The target is the ribosomal RNA adenine methylase transferase N-terminal domain-containing protein from a Marinimicrobia bacterium.

Target sequence: MIFWLIEQLDFWSDAYIMMQREVAERLIADVGTKQYGRISVVTSVYLKKKICLNIPPEVFYPKPKVRSSLVKFTKRTKSIVRDAEFVKFNNLVRTAFSMRRKMIKNTLAGYDFSSEVKNSIDFTRRPETISPKEFAFLTKSIL

Starting minibinder sequence: QKVLDENLRVIGASASADGDDDDMNLVVLRDADAEDEEDEEEEEKKIIELILEYIADNFFGGNEKNYDLLKKLLQ

Co-folded model of the target and the binder:
């Protein structure tokens, strides 16, 4: 669903999506929080995201089992990575989060990086502490 | 596909499957060529109100009680 929006960037200016509150929280999560993960990072390349409304279940009949949120999406004026590098970025982020509790030096051991990024980013960090811009820098620095 | 306003369209509405990850129920898009409003916050409120009206009318049979409760969320 969200990747479909990214594929259709030329066809919309704003998007509003109703979804489970737990899903919305992962989507908008900031770096370093519990909910921050792959989807938080990858969607932030092209999209700004916010919960604009939390909908209490009492307003629906019959009452749903889970709480819903309305999420607003807008497009970044400048993407964090170039379109040509997005596939590589997505793969790097997926690999880093494949073992969330592991340092990126371990999960990304199959990559070779320039000395510049190795001097700038501490590879003993877990992926949940790495910002989208830092992942973009890692991507750009793959040898 | 339902038009909520001149430049605002409902693209998808899907019933929840029995999986927990399938509760994305409604997608509304504003057209790419729509003119930007100077008061973005006020425009956002109007759009949210139209979406909530759509939900009340189409997901729950236009129940006035649900409609009144949804309107209070905008206050």
């Amino acid at each position: 669903m969200i990747f479909w929006l990214i594929e259709q960037l030329d066809f919309w200016s704003d998007a509003y999506i109703m979804m489970q509150r737990e899903v919305a929280e992962r989507l908008i999560a900031d770096v370093g929080t519990k909910q921050y993960g792959r989807i938080s990072v990858v969607t932030s390349v092209y999209l700004k995201k916010k919960i604009c409304l939390n909908i209490p279940p009492e307003v629906f009949y019959p009452k749903p089992k889970v709480r819903s949120s309305l999420v607003k999406f807008t497009k970044r004026t400048k993407s964090i990575v170039r379109d040509a590098e997005f596939v590589k970025f997505n793969n790097l982020v997926r690999t880093a989060f494949s073992m969330r509790r592991k340092m990126i030096k371990n999960t990304l051991a199959g990559y070779d990086f320039s000395s510049e990024v190795k001097n700038s980013i501490d590879f003993t960090r877990r992926p949940e502490t790495i910002s989208p811009k830092e992942f973009a820098f890692l991507t750009k620095s793959i040898l | 596909q339902k038009v909520l306003d001149e430049n605002l369209r409902v693209i998808g509405a899907s019933a929840s499957a029995d999986g927990d990850d399938d509760d994305m129920n409604l997608v509304v898009l504003r057209d790419a060529d729509a003119e930007d409003e100077e008061d973005e916050e006020e425009e956002e409120k109007k759009i949210i109100e139209l979406i909530l009206e759509y939900i009340a009318d189409n997901f729950f049979g236009g129940n006035e009680k649900n409609y009144d409760l949804l309107k209070k969320l905008l206050q």

All structures and effects on binding described here are a model's predictions, plausible perhaps, but not measured.

## Round 1

With Leu26Val/Ala32Met/Ile48Gln, the binder is predicted to bind the target less avidly. On strand 3, Val26 keeps its backbone hydrogen bond to target Met18 but no longer packs against it. On helix 1, polar Gln48 gives up target Leu70, reaching Leu53 and the backbone of Cys52. These hydrophobic losses may outweigh the extra reach of loop residue Met32 to target Asp10 and Ser13. The starting design remains the running best.

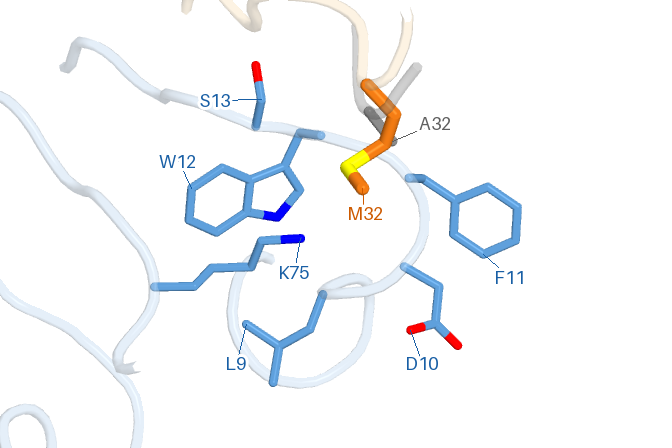
Ala32Met beside target Asp10, Phe11, Trp12 and Ser13, with the old side chain gray, the new one orange and target residues blue. In every panel, a dashed line is a polar contact in that particular model; the text follows the consensus of the predictions, so the two can differ.

## Round 2

With Arg30Phe/Glu40Asp/Leu70Val, the modelled complex seems far more loosely bound. No reliable pose emerges, so only the old contacts offer clues. Arg30, on strand 3, forms a salt bridge with target Asp14 that phenylalanine cannot replace. Shortening binder Leu70 may also weaken its contact with target Val59, while Glu40 has no steady contact to lose. The mutations are dropped.

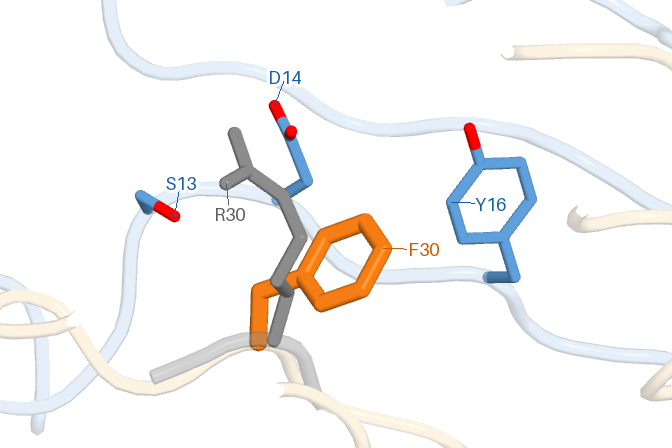
Arg30Phe with target Ser13, Asp14 and Tyr16.

## Round 3

Variant Glu44Lys/Phe60His/Leu70Trp has much lower predicted affinity than the running best, and its placement is uncertain. Glu44, on helix 1, pairs with target Lys50 and Lys72, so a lysine would probably turn attraction into repulsion. The other mutations may disturb binder Phe60's aromatic contacts with target Phe60 and Tyr61, and crowd target Val59.

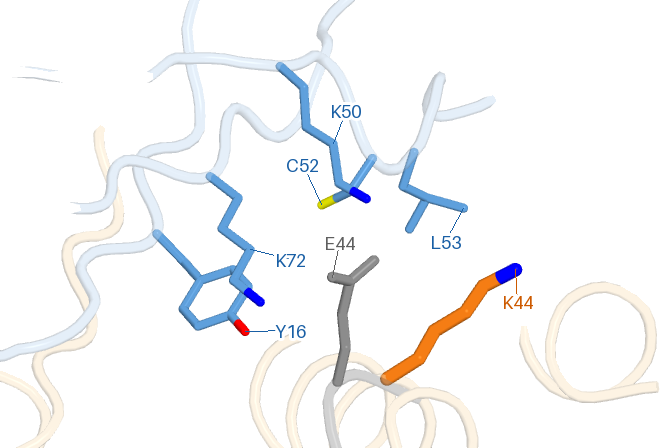
Glu44Lys with target Lys50, Cys52 and Lys72.

## Round 4

With Asp20Asn/Arg30Tyr/Ile47Tyr, the binder is expected to bind far less avidly, and it finds no dependable pose. The charge that pairs with target Asp14 is again removed, and a bulky ring replaces Ile47 where helix 1 meets target Tyr16. Either could be costly, as could altering the loop where Asp20 hydrogen-bonds to target Gln20. Nothing is kept.

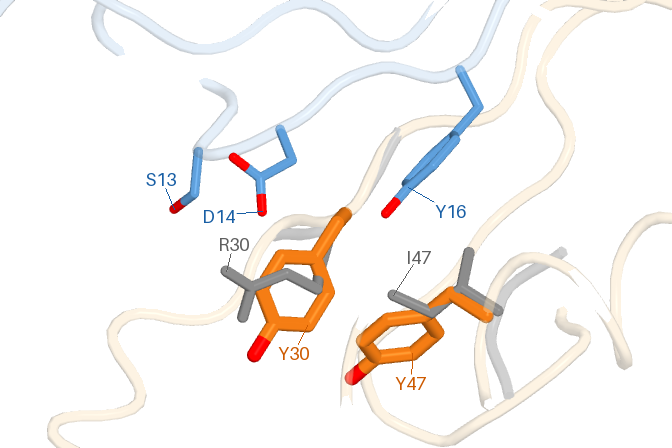
Arg30Tyr/Ile47Tyr near target Ser13, Asp14 and Tyr16.

## Round 5

With Ile48Tyr/Ile51His/Leu52Ile, the computed complex seems much more loosely bound, with no trustworthy arrangement of the chains. The three original residues form a face of helix 1 that covers target Tyr16, Cys52, Leu53 and Leu70. Rigid, partly polar rings plausibly fit this hydrophobic patch less well than aliphatic chains do. The starting design stands.

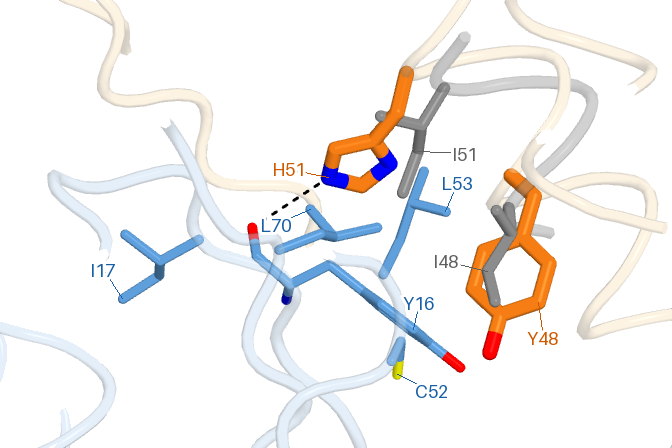
Ile48Tyr/Ile51His with target Tyr16, Cys52, Leu53 and Leu70.

## Round 6

Variant Leu26Ala/Phe60Ala/Leu69Ile lowers predicted affinity relative to the running best. Ala26 retains the backbone bond to target Met18 but loses the packing, as valine does. Ala60 only grazes the target, although binder Phe59 now meets target Phe60, and Ile69 still touches target Val59. Either alanine could account for the decline, since both remove hydrophobic surface.

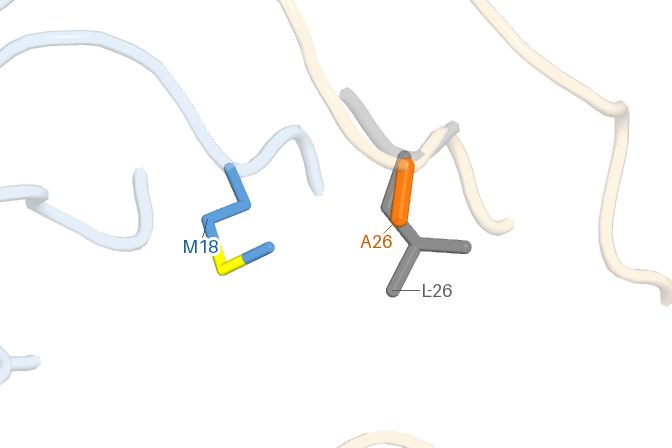
Leu26Ala beside target Met18.

## Round 7

With Leu26Tyr/Leu69Val/Leu73His, the prediction is that the binder may well bind far less avidly. It cannot be placed with confidence. Tyrosine may be too large beside target Met18, while helix 2 trades the leucines covering target Leu53, Pro56 and Val59 for a shorter residue and a more polar one. The variant is set aside.

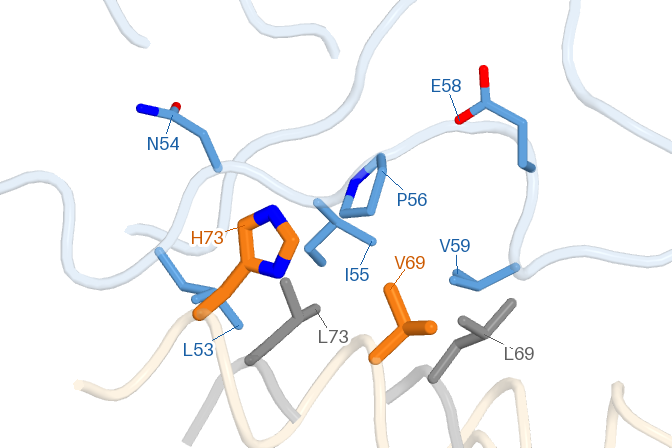
Leu69Val/Leu73His near target Leu53, Pro56 and Val59.

## Round 8

With Gly12Tyr/Met24Ala/Leu29Ile, the modelled complex seems more tightly bound. The mutated residues' contacts do not explain why: Tyr12, on strand 2, only brushes target Met1, Ala24 loses target Ile17 and Met19, and Ile29 loses target Trp4 and Ala15.

The benefit may be indirect. Binder loop residues Ala17 and Asp18 now rest against target Phe60 and Pro64, respectively, and binder Phe59 also reaches target Phe60. All three mutations enter the running best.

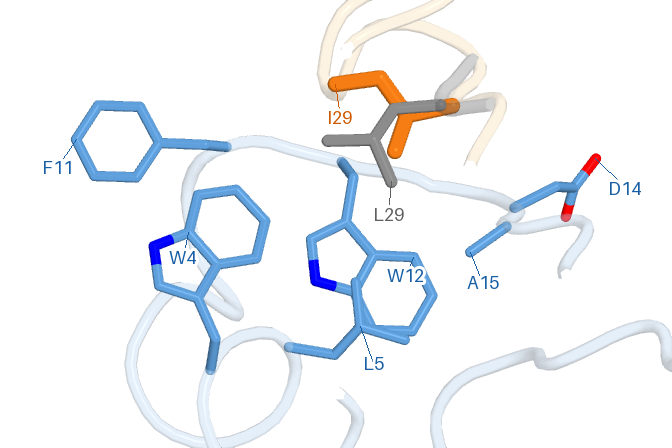
Leu29Ile with target Trp4, Phe11, Trp12 and Ala15.

## Round 9

Variant Tyr12Pro/Ala32Arg/Leu69Lys has lower computed affinity than the running best. Arg32 hydrogen-bonds to the target backbone at Asp10 and Phe11, and Lys69 still lies against target Val59. However, binder Ala17 and Asp18 lose their newly gained contacts. Proline lacks a backbone NH and suits strands poorly, so it may displace the loop that follows.

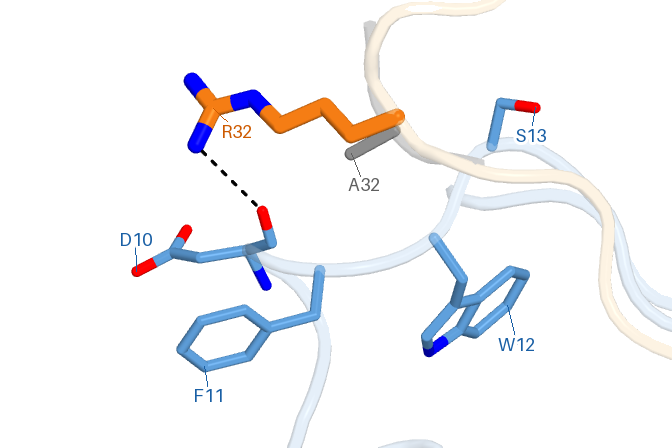
Ala32Arg beside target Asp10, Phe11 and Trp12.

## Round 10

With Asn25Ser/Ile48Leu/Phe60Ala, the binder is predicted to bind more avidly. Ser25 keeps its strand pairing with target Met18 and trades packing for another hydrogen bond to that residue's backbone. Leu48 stays on target Cys52 and shifts from target Leu70 to Tyr16. Both changes could seat the binder better on the target's sheet.

Ala60 makes only glancing contact, so the binder's ring here appears dispensable, which casts suspicion on Leu26Ala in round 6. All three mutations are carried forward.

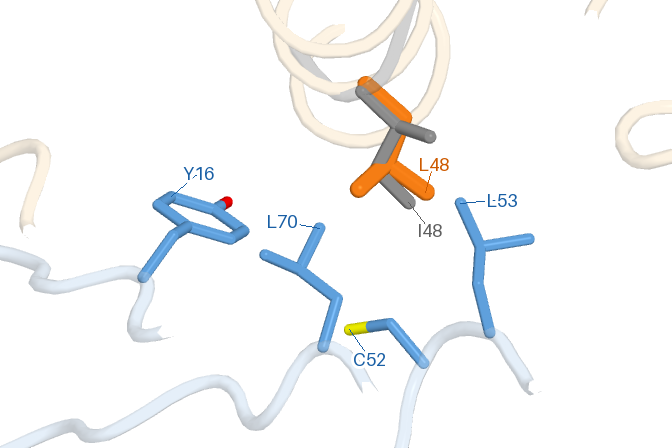
Ile48Leu among target Tyr16, Cys52, Leu53 and Leu70.

## Round 11

With Leu26Ala/Val28Ala/Asp31Lys, the predicted complex seems far more loosely bound and has no dependable geometry. All three positions lie on strand 3, with hydrogen bonds to target Met18, Tyr16 and Ser13, respectively. Alanine can make backbone bonds too, but it favors strands less than valine does and buries little surface, so the pairing may be destabilized. The round 10 design stays.

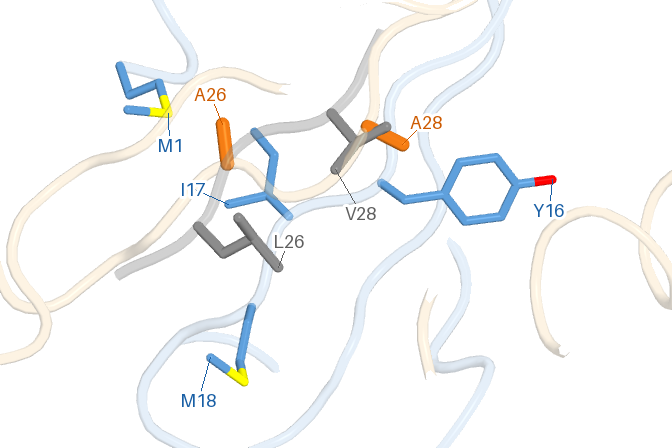
Leu26Ala/Val28Ala along target Tyr16, Ile17 and Met18.

## Round 12

Variant Leu48Gln/Phe59Gln/Asn66Gln decreases predicted affinity relative to the running best. Gln48 loses target Tyr16. At the end of helix 1, Gln59 still touches target Phe60 but lacks the phenylalanine's contact with target Met18 and its backbone bond to Tyr61. Gln66 loses a hydrogen bond to target Val59. Polar amides are probably poor cover for the hydrophobic sites, though the three effects cannot be separated.

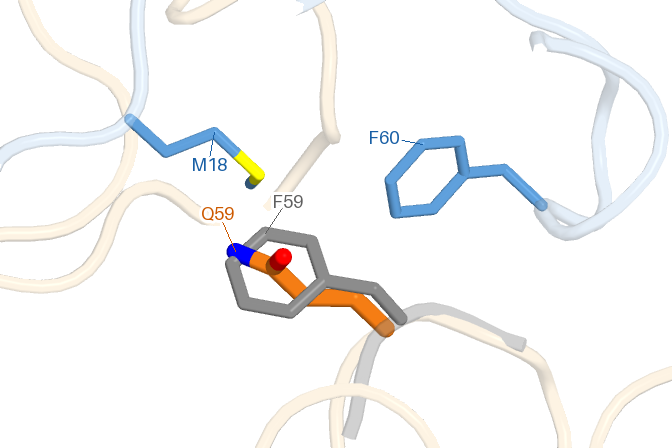
Phe59Gln with target Met18 and Phe60.

## Round 13

With Leu26Glu/Asp31Leu/Leu74Thr, the binder is expected to bind much less avidly. Glu26 loses both packing and backbone pairing with target Met18, consistent with the cost of burying a charge. Leu31 exchanges a hydrogen bond to target Ser13 for contact with Phe11, and Thr74 lets go of target Leu53. Binder Ala17 and Asp18 also lose their packing. None of the mutations is kept.

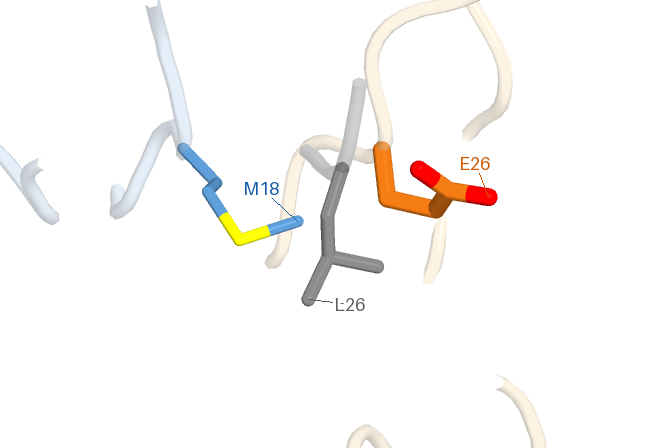
Leu26Glu beside target Met18.

## Round 14

With Ala17Glu/Asp18Asn/Leu73Tyr, the modelled complex seems more loosely bound. Glu17 leaves target Phe60 and only skims Pro64, while Asn18 loses both target Pro64 and the hydrogen bond to the Lys65 backbone. Tyr73 keeps target Pro56 but swaps Ile55 for Leu53. The loop's lost grip is a plausible cause, echoing round 9. The running best is unchanged.

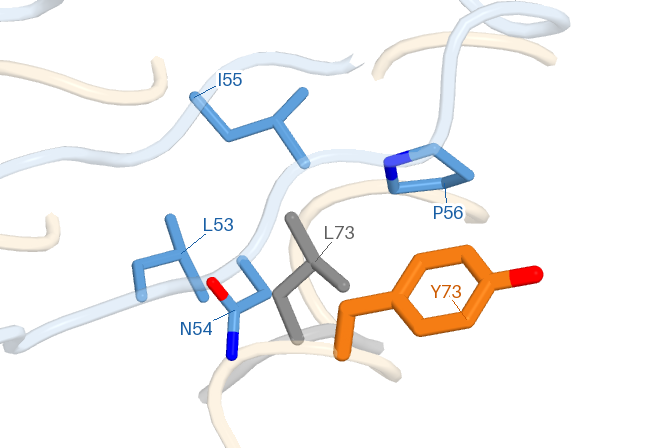
Leu73Tyr with target Leu53, Ile55 and Pro56.

## Round 15

Variant Leu26Ala/Leu48Gln/Phe59His has far lower computed affinity than the running best, and no reliable pose. Binder Leu26 and Phe59 both lean on target Met18, so shrinking one and making the other more polar may leave that methionine poorly covered. Gln48 removes further hydrophobic surface opposite target Tyr16.

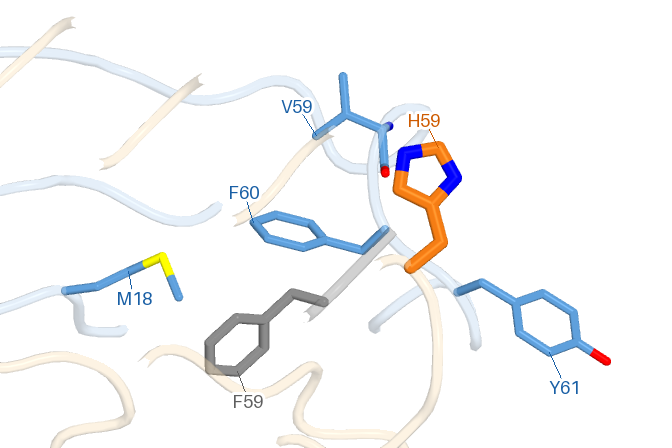
Phe59His, with the variant laid onto the earlier design's pose, near target Met18, Phe60 and Tyr61.

## Round 16

With Val28Ile/Leu48Phe/Leu73Trp, the model suggests that the binder may well bind less avidly. Ile28 preserves the backbone pairing, Phe48 moves from target Tyr16 to Leu70, and Trp73 spreads across target Leu53, Pro56 and Val59. Nearby, binder Glu44 loses its salt bridge to target Lys50, and binder Leu52 and Leu69 lose their packing. The larger rings may gain contacts at their neighbors' expense. The variant is dropped.

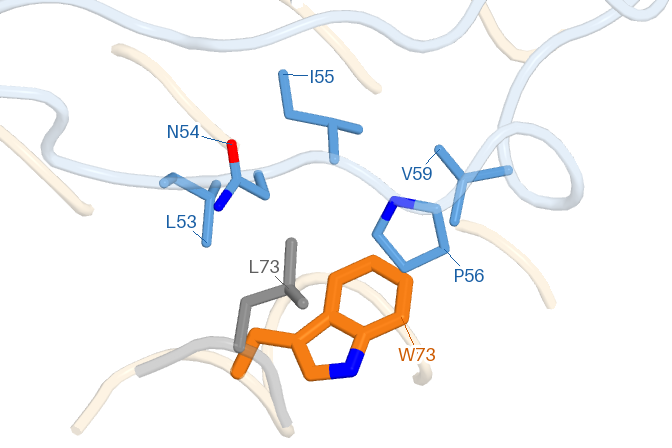
Leu73Trp with target Leu53, Ile55, Pro56 and Val59.

## Round 17

With Tyr12Thr/Leu69Phe/Leu73Phe, the computed complex seems less tightly bound. Phe69 adds target Pro56, but Phe73 loses target Ile55, so extra bulk on helix 2 brings no evident advantage. Thr12 makes no steady contact, and binder Ile11, Ala17 and Asp18 lose packing. Both replacements of Tyr12 coincide with lost loop contacts, hinting that it supports the loop. The running best holds.

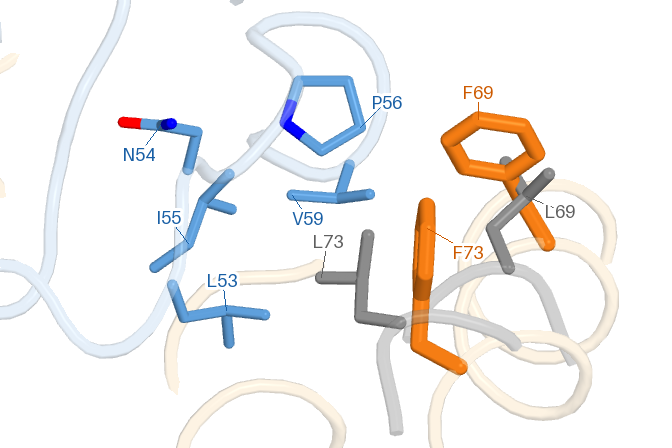
Leu69Phe/Leu73Phe near target Ile55, Pro56 and Val59.

## Round 18

Variant Val27Leu/Arg30Lys/Glu44Arg reduces predicted affinity relative to the running best. Lys30 keeps the strand pairing but, despite its positive charge, forms no salt bridge with target Asp14, perhaps because it lacks arginine's reach and broad guanidinium group. Arg44 loses both bridges to target Lys50 and Lys72. Leu27's added contact with target Trp4 apparently does not compensate.

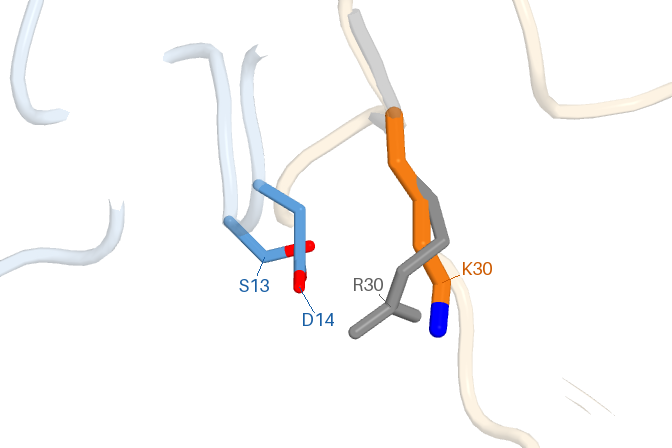
Arg30Lys beside target Ser13 and Asp14.

## Round 19

With Lys2Ile/Leu48Val/Asn66Ser, the binder is predicted to bind about as before. Position 2, on strand 1, has no steady target contact in either form. Val48 keeps target Cys52 and trades Tyr16 for Leu70, while Ser66 preserves the hydrogen bond to target Val59 that glutamine loses. These smaller residues seem to supply adequate chemistry, but the running best is not replaced.

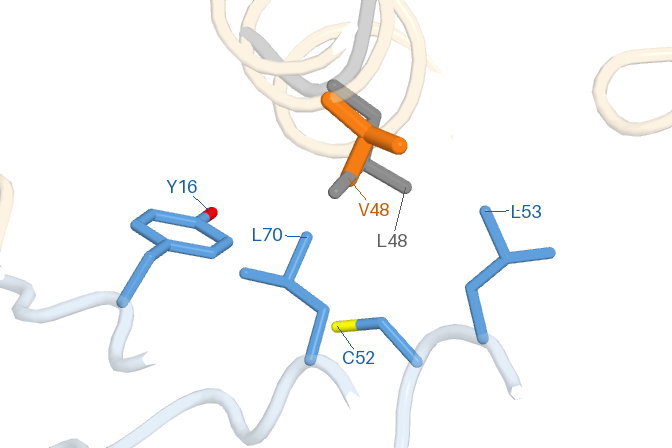
Leu48Val among target Tyr16, Cys52, Leu53 and Leu70.

## The resulting design

The best design overall comes from round 10. It carries Gly12Tyr/Met24Ala/Asn25Ser/Leu29Ile/Ile48Leu/Phe60Ala and is predicted to bind more tightly than the start, through a confidently modelled interface.

Final sequence: QKVLDENLRVIYASASADGDDDDASLVVIRDADAEDEEDEEEEEKKILELILEYIADNFAGGNEKNYDLLKKLLQ

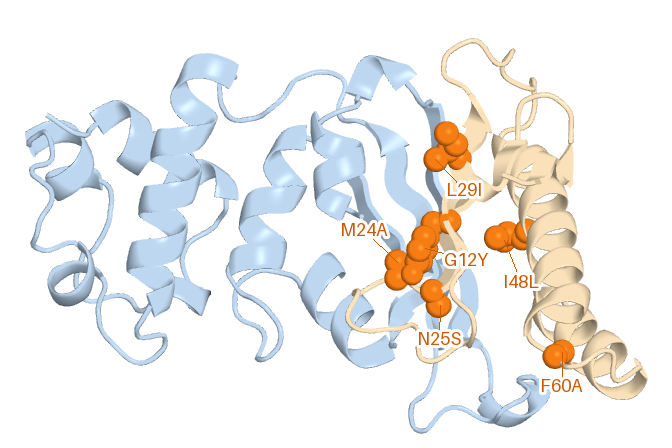
The whole final complex, with the target pale blue, the binder pale orange and side chains that differ from the start as orange spheres.

## What this target wants

Because the mutations come in threes, preferences at single positions are inferences. The predictions favor a binder strand, residues 25 to 31, paired with the target backbone from Ser13 to Met18. Leucine suits position 26, against target Met18: every variant with a smaller, aromatic or charged replacement fares worse. They also favor two charged anchors, binder Arg30 for target Asp14 and binder Glu44 for target Lys50 and Lys72.

On helix 1, they favor aliphatic residues at 47, 48, 51 and 52 over target Tyr16, Cys52, Leu53 and Leu70, with leucine, isoleucine or valine workable at 48. Binder Phe59 covers target Met18 and Phe60, while binder position 60 can be small. On helix 2, leucines at 69, 70, 73 and 74 suit the target stretch from Leu53 to Val59, with asparagine or serine supplying a hydrogen bond at 66. Binder Ala17 and Asp18, possibly supported by Tyr12, extend the interface to target Pro64.

The predictions argue against weakening the paired strand, removing or reversing the anchoring charges, putting polar residues on the hydrophobic patches, and placing bulky rings at binder positions 48 and 73.